# Designing a minibinder against an Imm1 family immunity protein

A tyrosine set in a surface loop is the landmark of this site on an Imm1 family immunity protein from an unclassified Streptomyces. Nearby lie acidic loops, a histidine-bearing strand and a terminal phenylalanine. All structures here are computed, and the effect of each substitution is deduced from how a structure predictor scores the interface, with nothing measured.

Target sequence, possibly one domain of the protein: MTIRGLEVQFRPEHTEIPARLDSEDDVDAFIDALLSGQHDRSCAVVYSLDRPMMPSGYWDHELSVGVDRVAQVGALTLAVDDGYVSKGQMDRGIGEYTLLGHVREFMPGSEIPIDLVREAVKEFLVSGGQIPMCIEWQTEEF

Starting 88-residue binder: MSKEELYKIAKKVVEEFRKVYEDAKANPKKKVVAFIIFIKVDGELVEVRKVARPNGARIILSAKEPNKELVEIFRELSEANGFSFEVV

The two are predicted to dock like this:
Amino acid sequence: MTIRGLEVQFRPEHTEIPARLDSEDDVDAFIDALLSGQHDRSCAVVYSLDRPMMPSGYWDHELSVGVDRVAQVGALTLAVDDGYVSKGQMDRGIGEYTLLGHVREFMPGSEIPIDLVREAVKEFLVSGGQIPMCIEWQTEEF
Amino acid sequence: MSKEELYKIAKKVVEEFRKVYEDAKANPKKKVVAFIIFIKVDGELVEVRKVARPNGARIILSAKEPNKELVEIFRELSEANGFSFEVV
């Protein structure tokens, strides 16, 4: 089966025409671009084209991906049937990441090594938008 | 932007979210629905976060310099649909 890929938004132009990720190499380039951005802590929203669109015109899910260039960690949230946030081994308090000029907070204890962020997004891509099993998740208190 | 244009944008967003909220209430597997959209107002990207849970729904507006008419319109439409409304 051929996956359709991911749409991502992390630059202003993406709100009009989202960027596309069609391969694991594209995922690495995307994470590298986030790490190289204007802010030390940057965030993107990600949608799988292999998941259904609701009648409202919205996707049935939303993945958020935050990265911290200095600490080489990141965090993810996923809303798909319940709310999830990544579960890490260390607690640096609330993580504040910038999403298109807006603050996105990630709960304490959500940060994981950047290599696991890459692996999780790659799994999200190749599974057709299923919850990545390569990392631990905890319930998100939205 | 004119008040009429702001109203049309906000109305569309709130009405679409009301449909999402009703679908979520009808589906016992949907414990939370959360998503973000960006709308462009006077050259600024305004973030609209929408969160629905079985016990209530909220709309959260984020902008560096929020347009006061847009905020008032979103508040009125949100409250009319039973949603809480915040500006951050």
């Amino acid at each position: 089966m051929t996956i359709r890929g991911l749409e991502v938004q992390f630059r202003p132009e993406h709100t009009e025409i989202p960027a596309r990720l069609d391969s694991e190499d594209d995922v690495d380039a995307f994470i590298d671009a986030l790490l190289s951005g204007q802010h030390d802590r940057s965030c993107a929203v990600v949608y799988s084209l292999d998941r259904p669109m609701m009648p409202s015109g919205y996707w049935d899910h939303e993945l958020s991906v935050g990265v911290d260039r200095v600490a080489q960690v990141g965090a993810l949230t996923l809303a798909v049937d319940d709310g999830y946030v990544s579960k890490g081994q260390m607690d640096r308090g609330i993580g504040e990441y910038t999403l298109l000029g807006h603050v996105r907070e990630f709960m304490p204890g959500s940060e994981i090594p950047i290599d696991l962020v890459r692996e999780a997004v790659k799994e999200f891509l190749v599974s057709g938008g299923q919850i990545p099993m390569c990392i631990e998740w905890q319930t998100e208190e939205f | 932007m004119s008040k009429e244009e702001l109203y049309k944008i906000a109305k569309k967003v709130v009405e679409e979210f009301r449909k999402v909220y009703e679908d979520a209430k009808a589906n016992p597997k949907k414990k939370v629905v959360a998503f973000i959209i960006f709308i462009k107002v006077d050259g600024e990207l305004v973030e609209v976060r929408k969160v629905a849970r079985p016990n209530g729904a909220r709309i959260i507006l984020s902008a560096k310099e929020p347009n006061k008419e847009l905020v008032e319109i979103f508040r009125e439409l949100s409250e009319a649909n039973g949603f809480s409304f915040e500006v951050v």

Substitutions are always in the binder. Each design is made from, and compared with, the best one so far, called the template.

## The second strand and the lysine-rich loop

What does Phe38Asn/Val46Gly do? The design is inferior by the score. On the binder's first strand, Phe38 lies against target Thr15, Leu99, Leu100 and His102, whereas the small, polar asparagine reaches only Thr15. Lost hydrophobic burial is a likely cost, though glycine may also loosen the second strand.

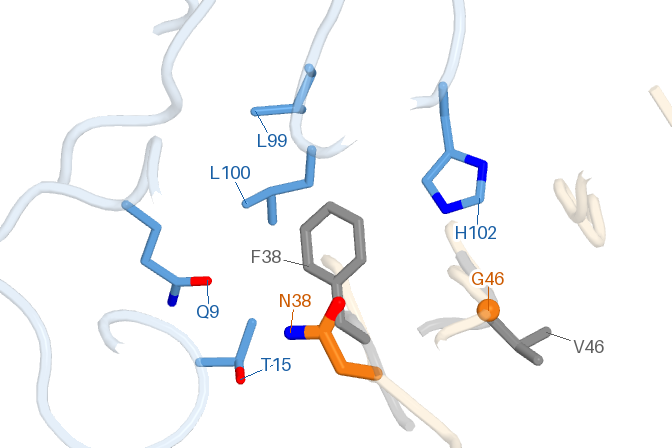
Phe38Asn/Val46Gly near target Thr15, Leu99, Leu100 and His102, with old side chains gray, new ones orange and target residues blue. Dashes in these pictures mark polar contacts in a single prediction; some don't hold up in repeat predictions, and the text doesn't count them.

How does Lys31Arg/Val46Ala/Glu47Asn fare? It is expected to be a much weaker binder. Arginine keeps the loop's salt bridge to target Asp82, and asparagine still meets target His102. Binder Phe38 loses its own contact with His102, but the substituted positions keep their partners, leaving so large a drop unexplained.

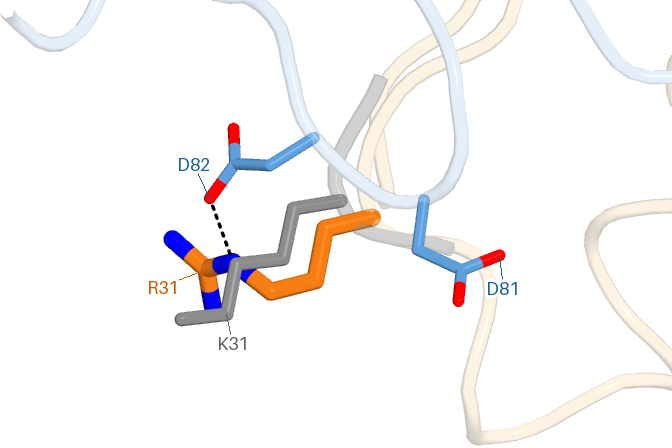
Lys31Arg beside target Asp81 and Asp82.

What follows from Lys30Pro alone? By the score, it is inferior. Binder Lys30 hydrogen-bonds to the backbone of target Asp60 and forms a salt bridge with Asp81, which proline merely grazes. Proline has neither charge nor a hydrogen-bond donor and constrains the loop, any of which could matter.

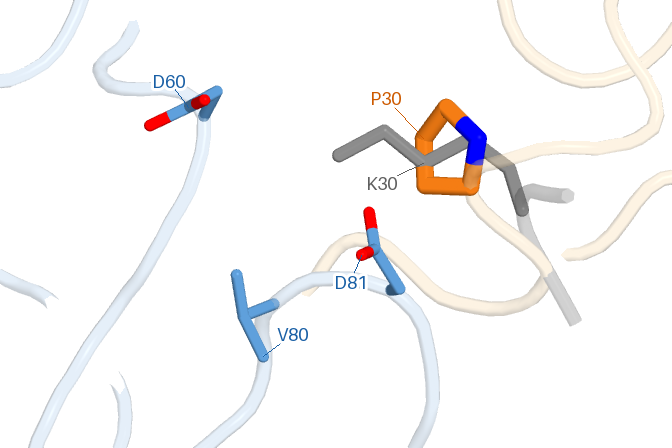
Lys30Pro with target Asp60, Val80 and Asp81.

Where does Val32Ile/Leu45Phe/Val46Leu stand? A weaker binder is expected. Isoleucine adds contact with target Phe142, and phenylalanine keeps the leucine's contacts with target Pro12, Thr15 and His102. The extra bulk brings no net benefit, and binder Arg58 loses its hydrogen bond to the Phe142 backbone.

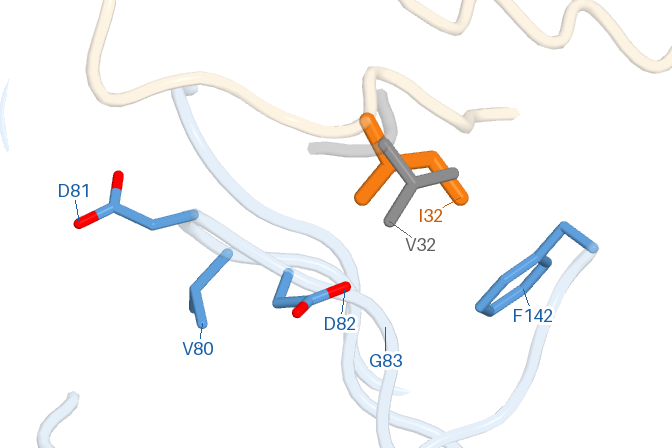
Val32Ile near target Asp81, Asp82 and Phe142.

What comes of Lys29Arg/Val32Gln? The result is far inferior by the score. Position 29 stays peripheral, while glutamine trades the valine's contact with target Asp82 for Phe142. Hydrogen bonds from binder Glu16 to target Tyr58 and from binder Lys30 to target Asp60 also vanish, suggesting a shift that spreads beyond the loop.

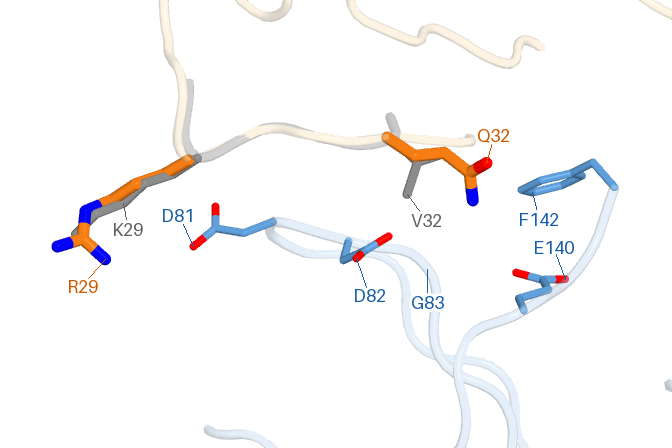
Val32Gln/Lys29Arg near target Asp81, Asp82 and Phe142.

## Around the target's Tyr58 and Phe142

How does Glu16Phe/Ala34Trp compare? It is expected to bind much more weakly. On the first helix, phenylalanine gives up the glutamate's hydrogen bond to target Tyr58 while spreading over Met54 and Ser56. Tryptophan, on the first strand, reaches target Thr77, Ala79 and Glu140 as well as Phe142. Contacts disappear elsewhere, so the large rings may be pushing the partners out of alignment.

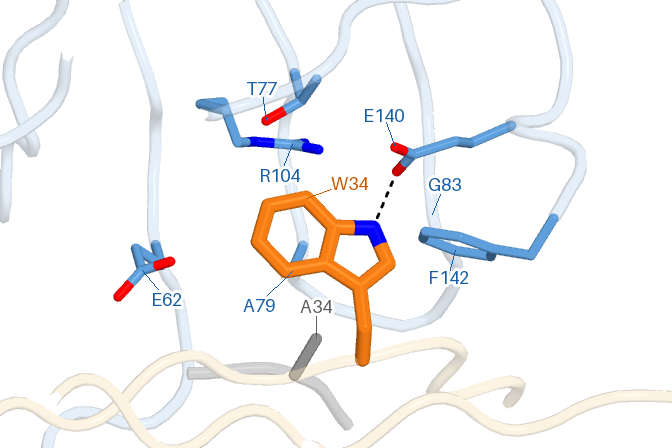
Ala34Trp among target Thr77, Ala79, Glu140 and Phe142.

What happens with Lys29Glu/Lys50Arg? The score is essentially unchanged, and the template stays. Position 29 only skims target Asp81 with either charge, which may explain the tolerance. Arginine preserves the lysine's hydrogen bond to target Tyr58 and also rests against it.

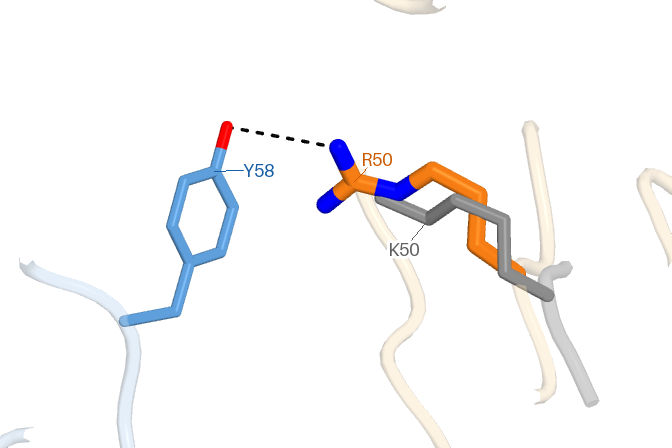
Lys50Arg beside target Tyr58.

How does Ala34Lys/Phe38Val/Leu45Thr turn out? It is inferior by the score. Lysine gains a salt bridge to target Glu140 but sits near the like charge of Arg104. Valine loses target Leu99 and His102, and threonine gives up Pro12 and Thr15 while adding a hydrogen bond to His102. The new polar contacts apparently do not repay these costs.

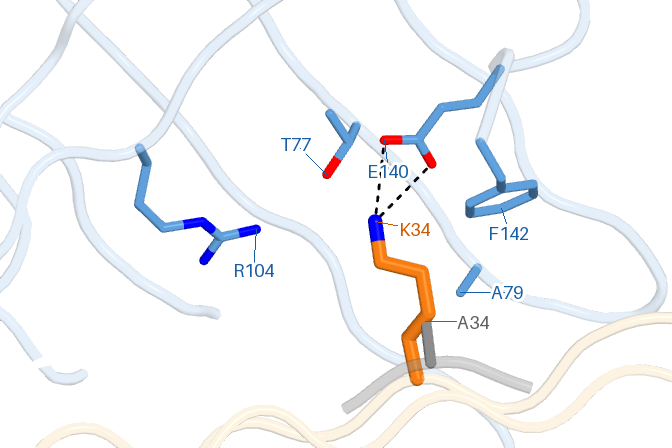
Ala34Lys near target Ala79, Arg104, Glu140 and Phe142.

What is the effect of Lys19Leu? This design is expected to be a stronger binder and becomes the template. The lysine has no consistent partner, and leucine only brushes target Ser56, so direct contact explains little. Leucine may instead steady the first helix beside the target's loop.

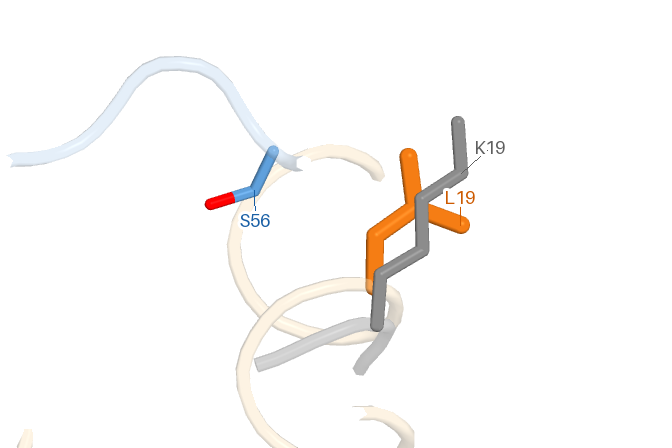
Lys19Leu beside target Ser56.

What does Glu16Lys/Ala34Leu/Phe35Leu bring? It is superior by the score, and all three substitutions carry forward. Lys16 keeps the hydrogen bond to target Tyr58, while Leu34 extends the alanine's contact with target Phe142 to Glu62 and Ala79. Leu35 retains Tyr58 but releases Met54 and Trp59, and binder Asp23 gains a hydrogen bond to target Ser56. A better-filled pocket at position 34 is plausible, though no substitution is isolated.

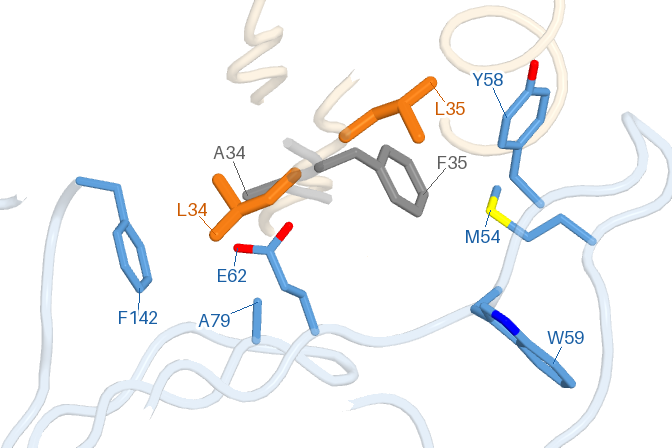
Phe35Leu/Ala34Leu with target Met54, Tyr58, Trp59, Glu62, Ala79 and Phe142.

## The two strands and the helix–loop edge

How does the template respond to Leu34Phe/Leu45Pro? Much weaker binding is expected. Phenylalanine loses the leucine's contact with target Glu62, and proline loses target Pro12, although the backbone hydrogen bond to His102 survives. Proline suits strands poorly, and the ring at position 34 may fit less well than a flexible aliphatic chain.

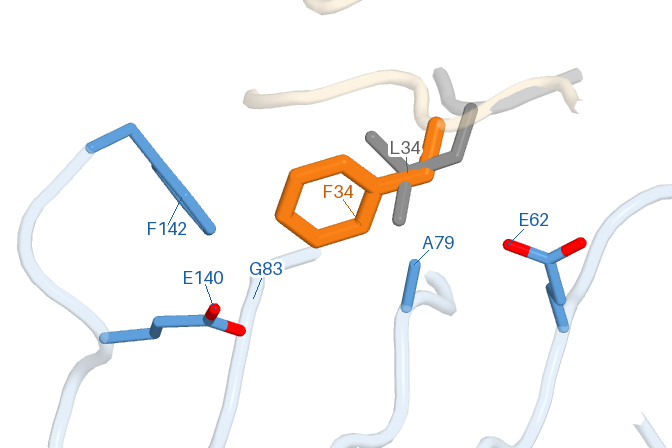
Leu34Phe among target Glu62, Ala79 and Phe142.

What about Val20Ala/Lys30His? It scores about level with the template, which is retained. Alanine keeps target Tyr58 but loses Met54. Histidine gives up hydrogen bonds to the backbone of target Asp60 and Val80 and settles against Met54, perhaps compensating for the smaller residue at position 20.

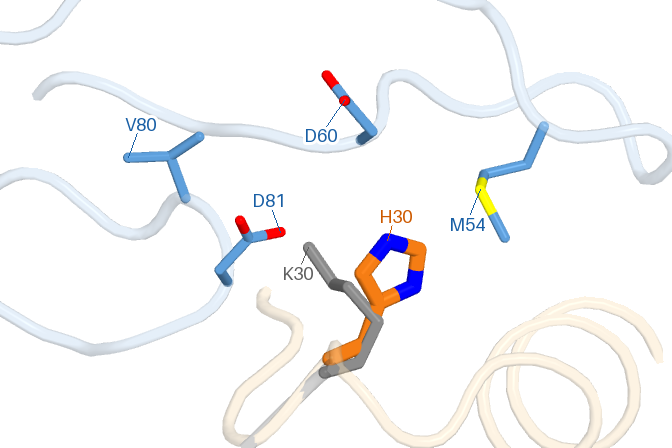
Lys30His near target Met54, Asp60, Val80 and Asp81.

Where does Asp23Glu/Lys31Ile/Val51Thr land? By the score, the design is far inferior. Glutamate reproduces the aspartate's contacts with target Met54, Pro55 and Ser56. Isoleucine, however, loses the salt bridge to target Asp82, and threonine draws back from target Phe142. These two losses are the likelier causes.

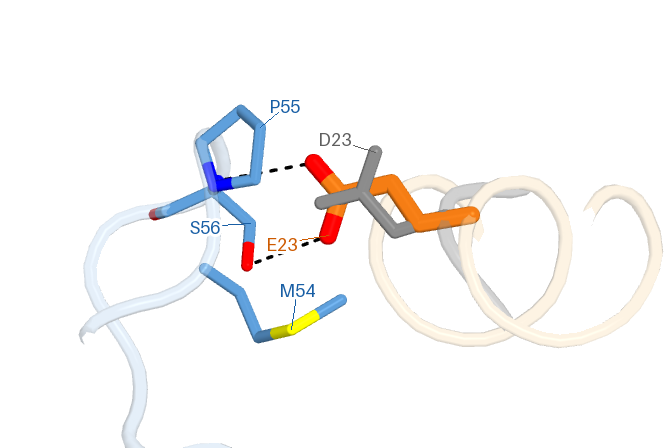
Asp23Glu beside target Met54, Pro55 and Ser56.

What results from Lys31Arg/Leu45Tyr/Glu47Asp? The design is expected to be a weaker binder. Arginine keeps the salt bridge to target Asp82 but lies less snugly against it, and tyrosine adds no new partner. Aspartate, one carbon shorter than glutamate, loses the salt bridge to target Arg104, so reach may matter as well as charge.

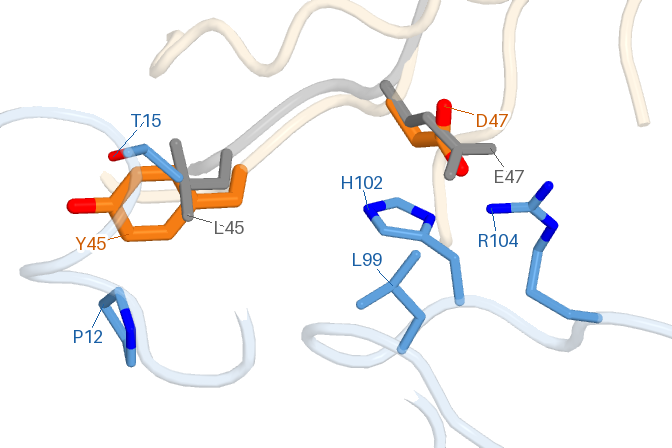
Leu45Tyr/Glu47Asp near target Pro12, His102 and Arg104.

What does Lys29Pro/Leu45Met/Arg49Met do? It is far inferior by the score. In the template, Lys29 grazes target Asp81, Leu45 meets Pro12 and His102, and Arg49 lies against Arg104 despite their like charges. The new design cannot be placed reliably on the target, so its contacts offer no explanation.

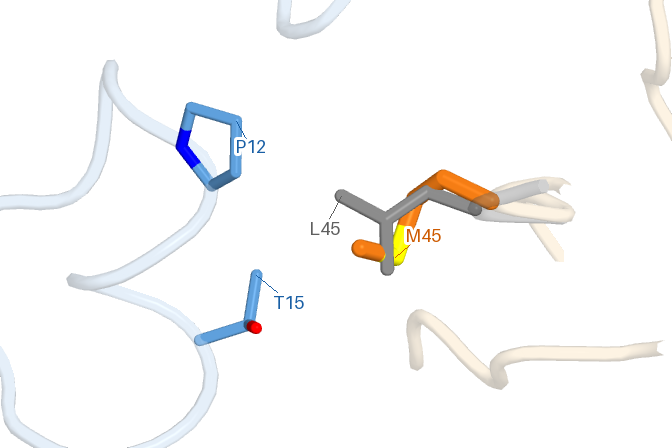
Leu45Met near target Pro12 and Thr15.

## The first helix and the target's loops

How does Leu19Pro perform? A much weaker binder is expected. The leucine's light touch on target Ser56 goes, and binder Asp23, one turn along, loses its hydrogen bonds to Ser56 and its contact with Pro55. Proline probably distorts the helix that presents Asp23.

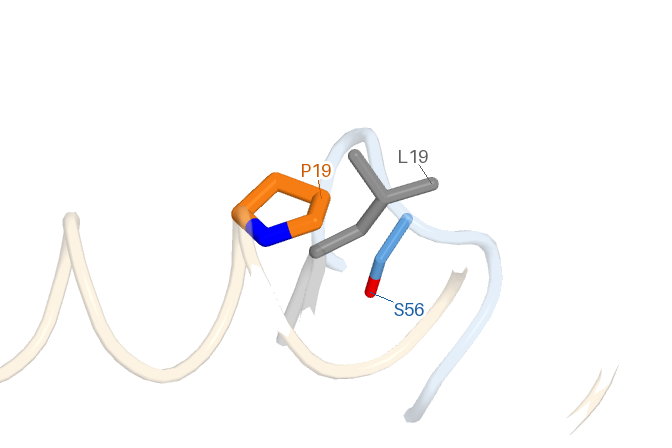
Leu19Pro beside target Ser56.

What follows from Val33Leu/Arg53Lys? This design is superior by the score and becomes the template. Leucine just reaches target Met54 and Trp59, where valine has no lasting contact. Lysine hydrogen-bonds to the backbone of both target Glu141 and Phe142, while arginine bonds only to Glu141. Binder Lys16 also gains bonds to the backbone of target Ser56 and Gly57, and binder Lys30 a salt bridge to target Asp81. Either substitution could be improving the fit.

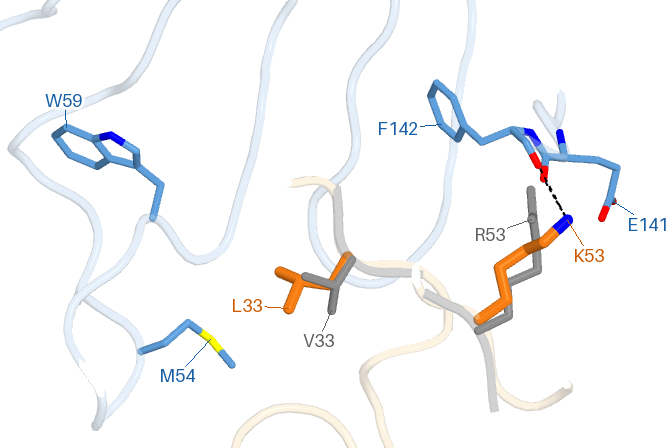
Arg53Lys/Val33Leu with target Met54, Trp59, Glu141 and Phe142.

How does Ile36Val/Glu47Trp compare? It is expected to bind far more weakly. Isoleucine lies against target Val45 and Glu62 and makes a backbone hydrogen bond to Tyr58, whereas the shorter valine only skims Tyr47 and Glu62. Tryptophan keeps target His102 but forfeits the salt bridge to Arg104. Both losses could contribute.

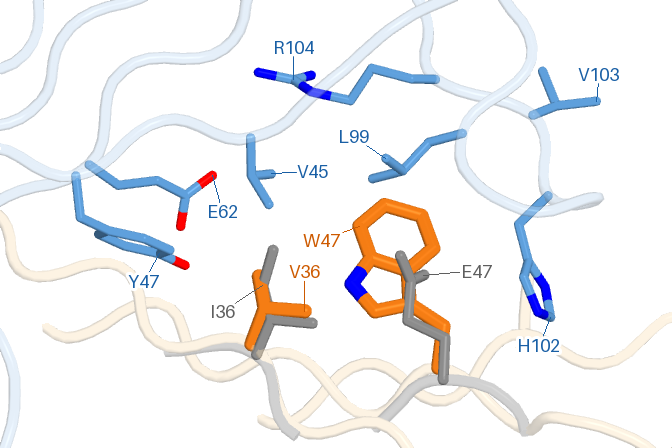
Ile36Val/Glu47Trp near target Val45, Tyr47, Glu62, His102 and Arg104.

What comes of Lys30Phe/Leu35Phe/Lys53Asn? The score rates it inferior. Phe30 rests on target Met54 and Asp60 but loses the lysine's hydrogen bonds and salt bridge, and Phe35 meets target Tyr58 as leucine does. Asparagine appears too short to bond to the backbone of target Glu141 and Phe142. Binder Lys31 also loses its salt bridge to target Asp82, thinning the polar contacts further.

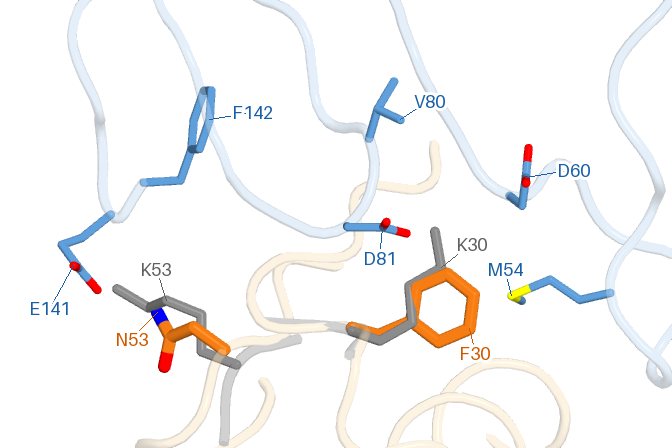
Lys30Phe/Lys53Asn near target Met54, Asp60, Asp81, Glu141 and Phe142.

## What the target wants from a binder

The best design carries Glu16Lys/Lys19Leu/Val33Leu/Ala34Leu/Phe35Leu/Arg53Lys. It is far superior to the start by the score, and its interface is predicted with confidence.

Final sequence: MSKEELYKIAKKVVEKFRLVYEDAKANPKKKVLLLIIFIKVDGELVEVRKVAKPNGARIILSAKEPNKELVEIFRELSEANGFSFEVV

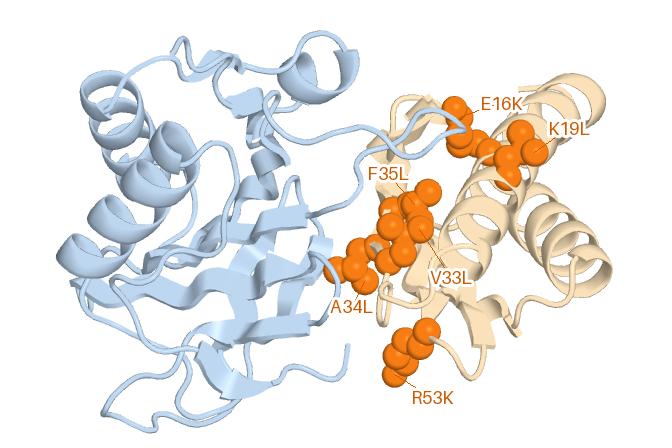
The whole final complex, target pale blue and binder pale orange, with side chains that differ from the start as orange spheres.

The predictions favor medium-sized aliphatic side chains at the center: binder Leu34 against target Glu62, Ala79 and Phe142, Leu35 against target Tyr58, and Ile36 against target Val45. Binder Phe38 and Leu45 cover the patch around target Pro12, Thr15 and Leu100, and Val32 and Val51 flank target Phe142. On the first helix, leucine is preferred at position 19, with Asp23 hydrogen-bonding to target Ser56.

Around this center, the predictions favor long, charged side chains. Binder Lys30 and Lys31 pair with target Asp81 and Asp82, Lys16 and Lys53 bond to exposed target backbone, and Glu47 reaches target Arg104.

They disfavor proline at binder positions 19 and 30. Designs with aromatic rings at 34, smaller residues at 36 or 38, or any tested replacement at 31, 45 or 47 also fare worse, though these substitutions always come with others, so their individual costs remain uncertain.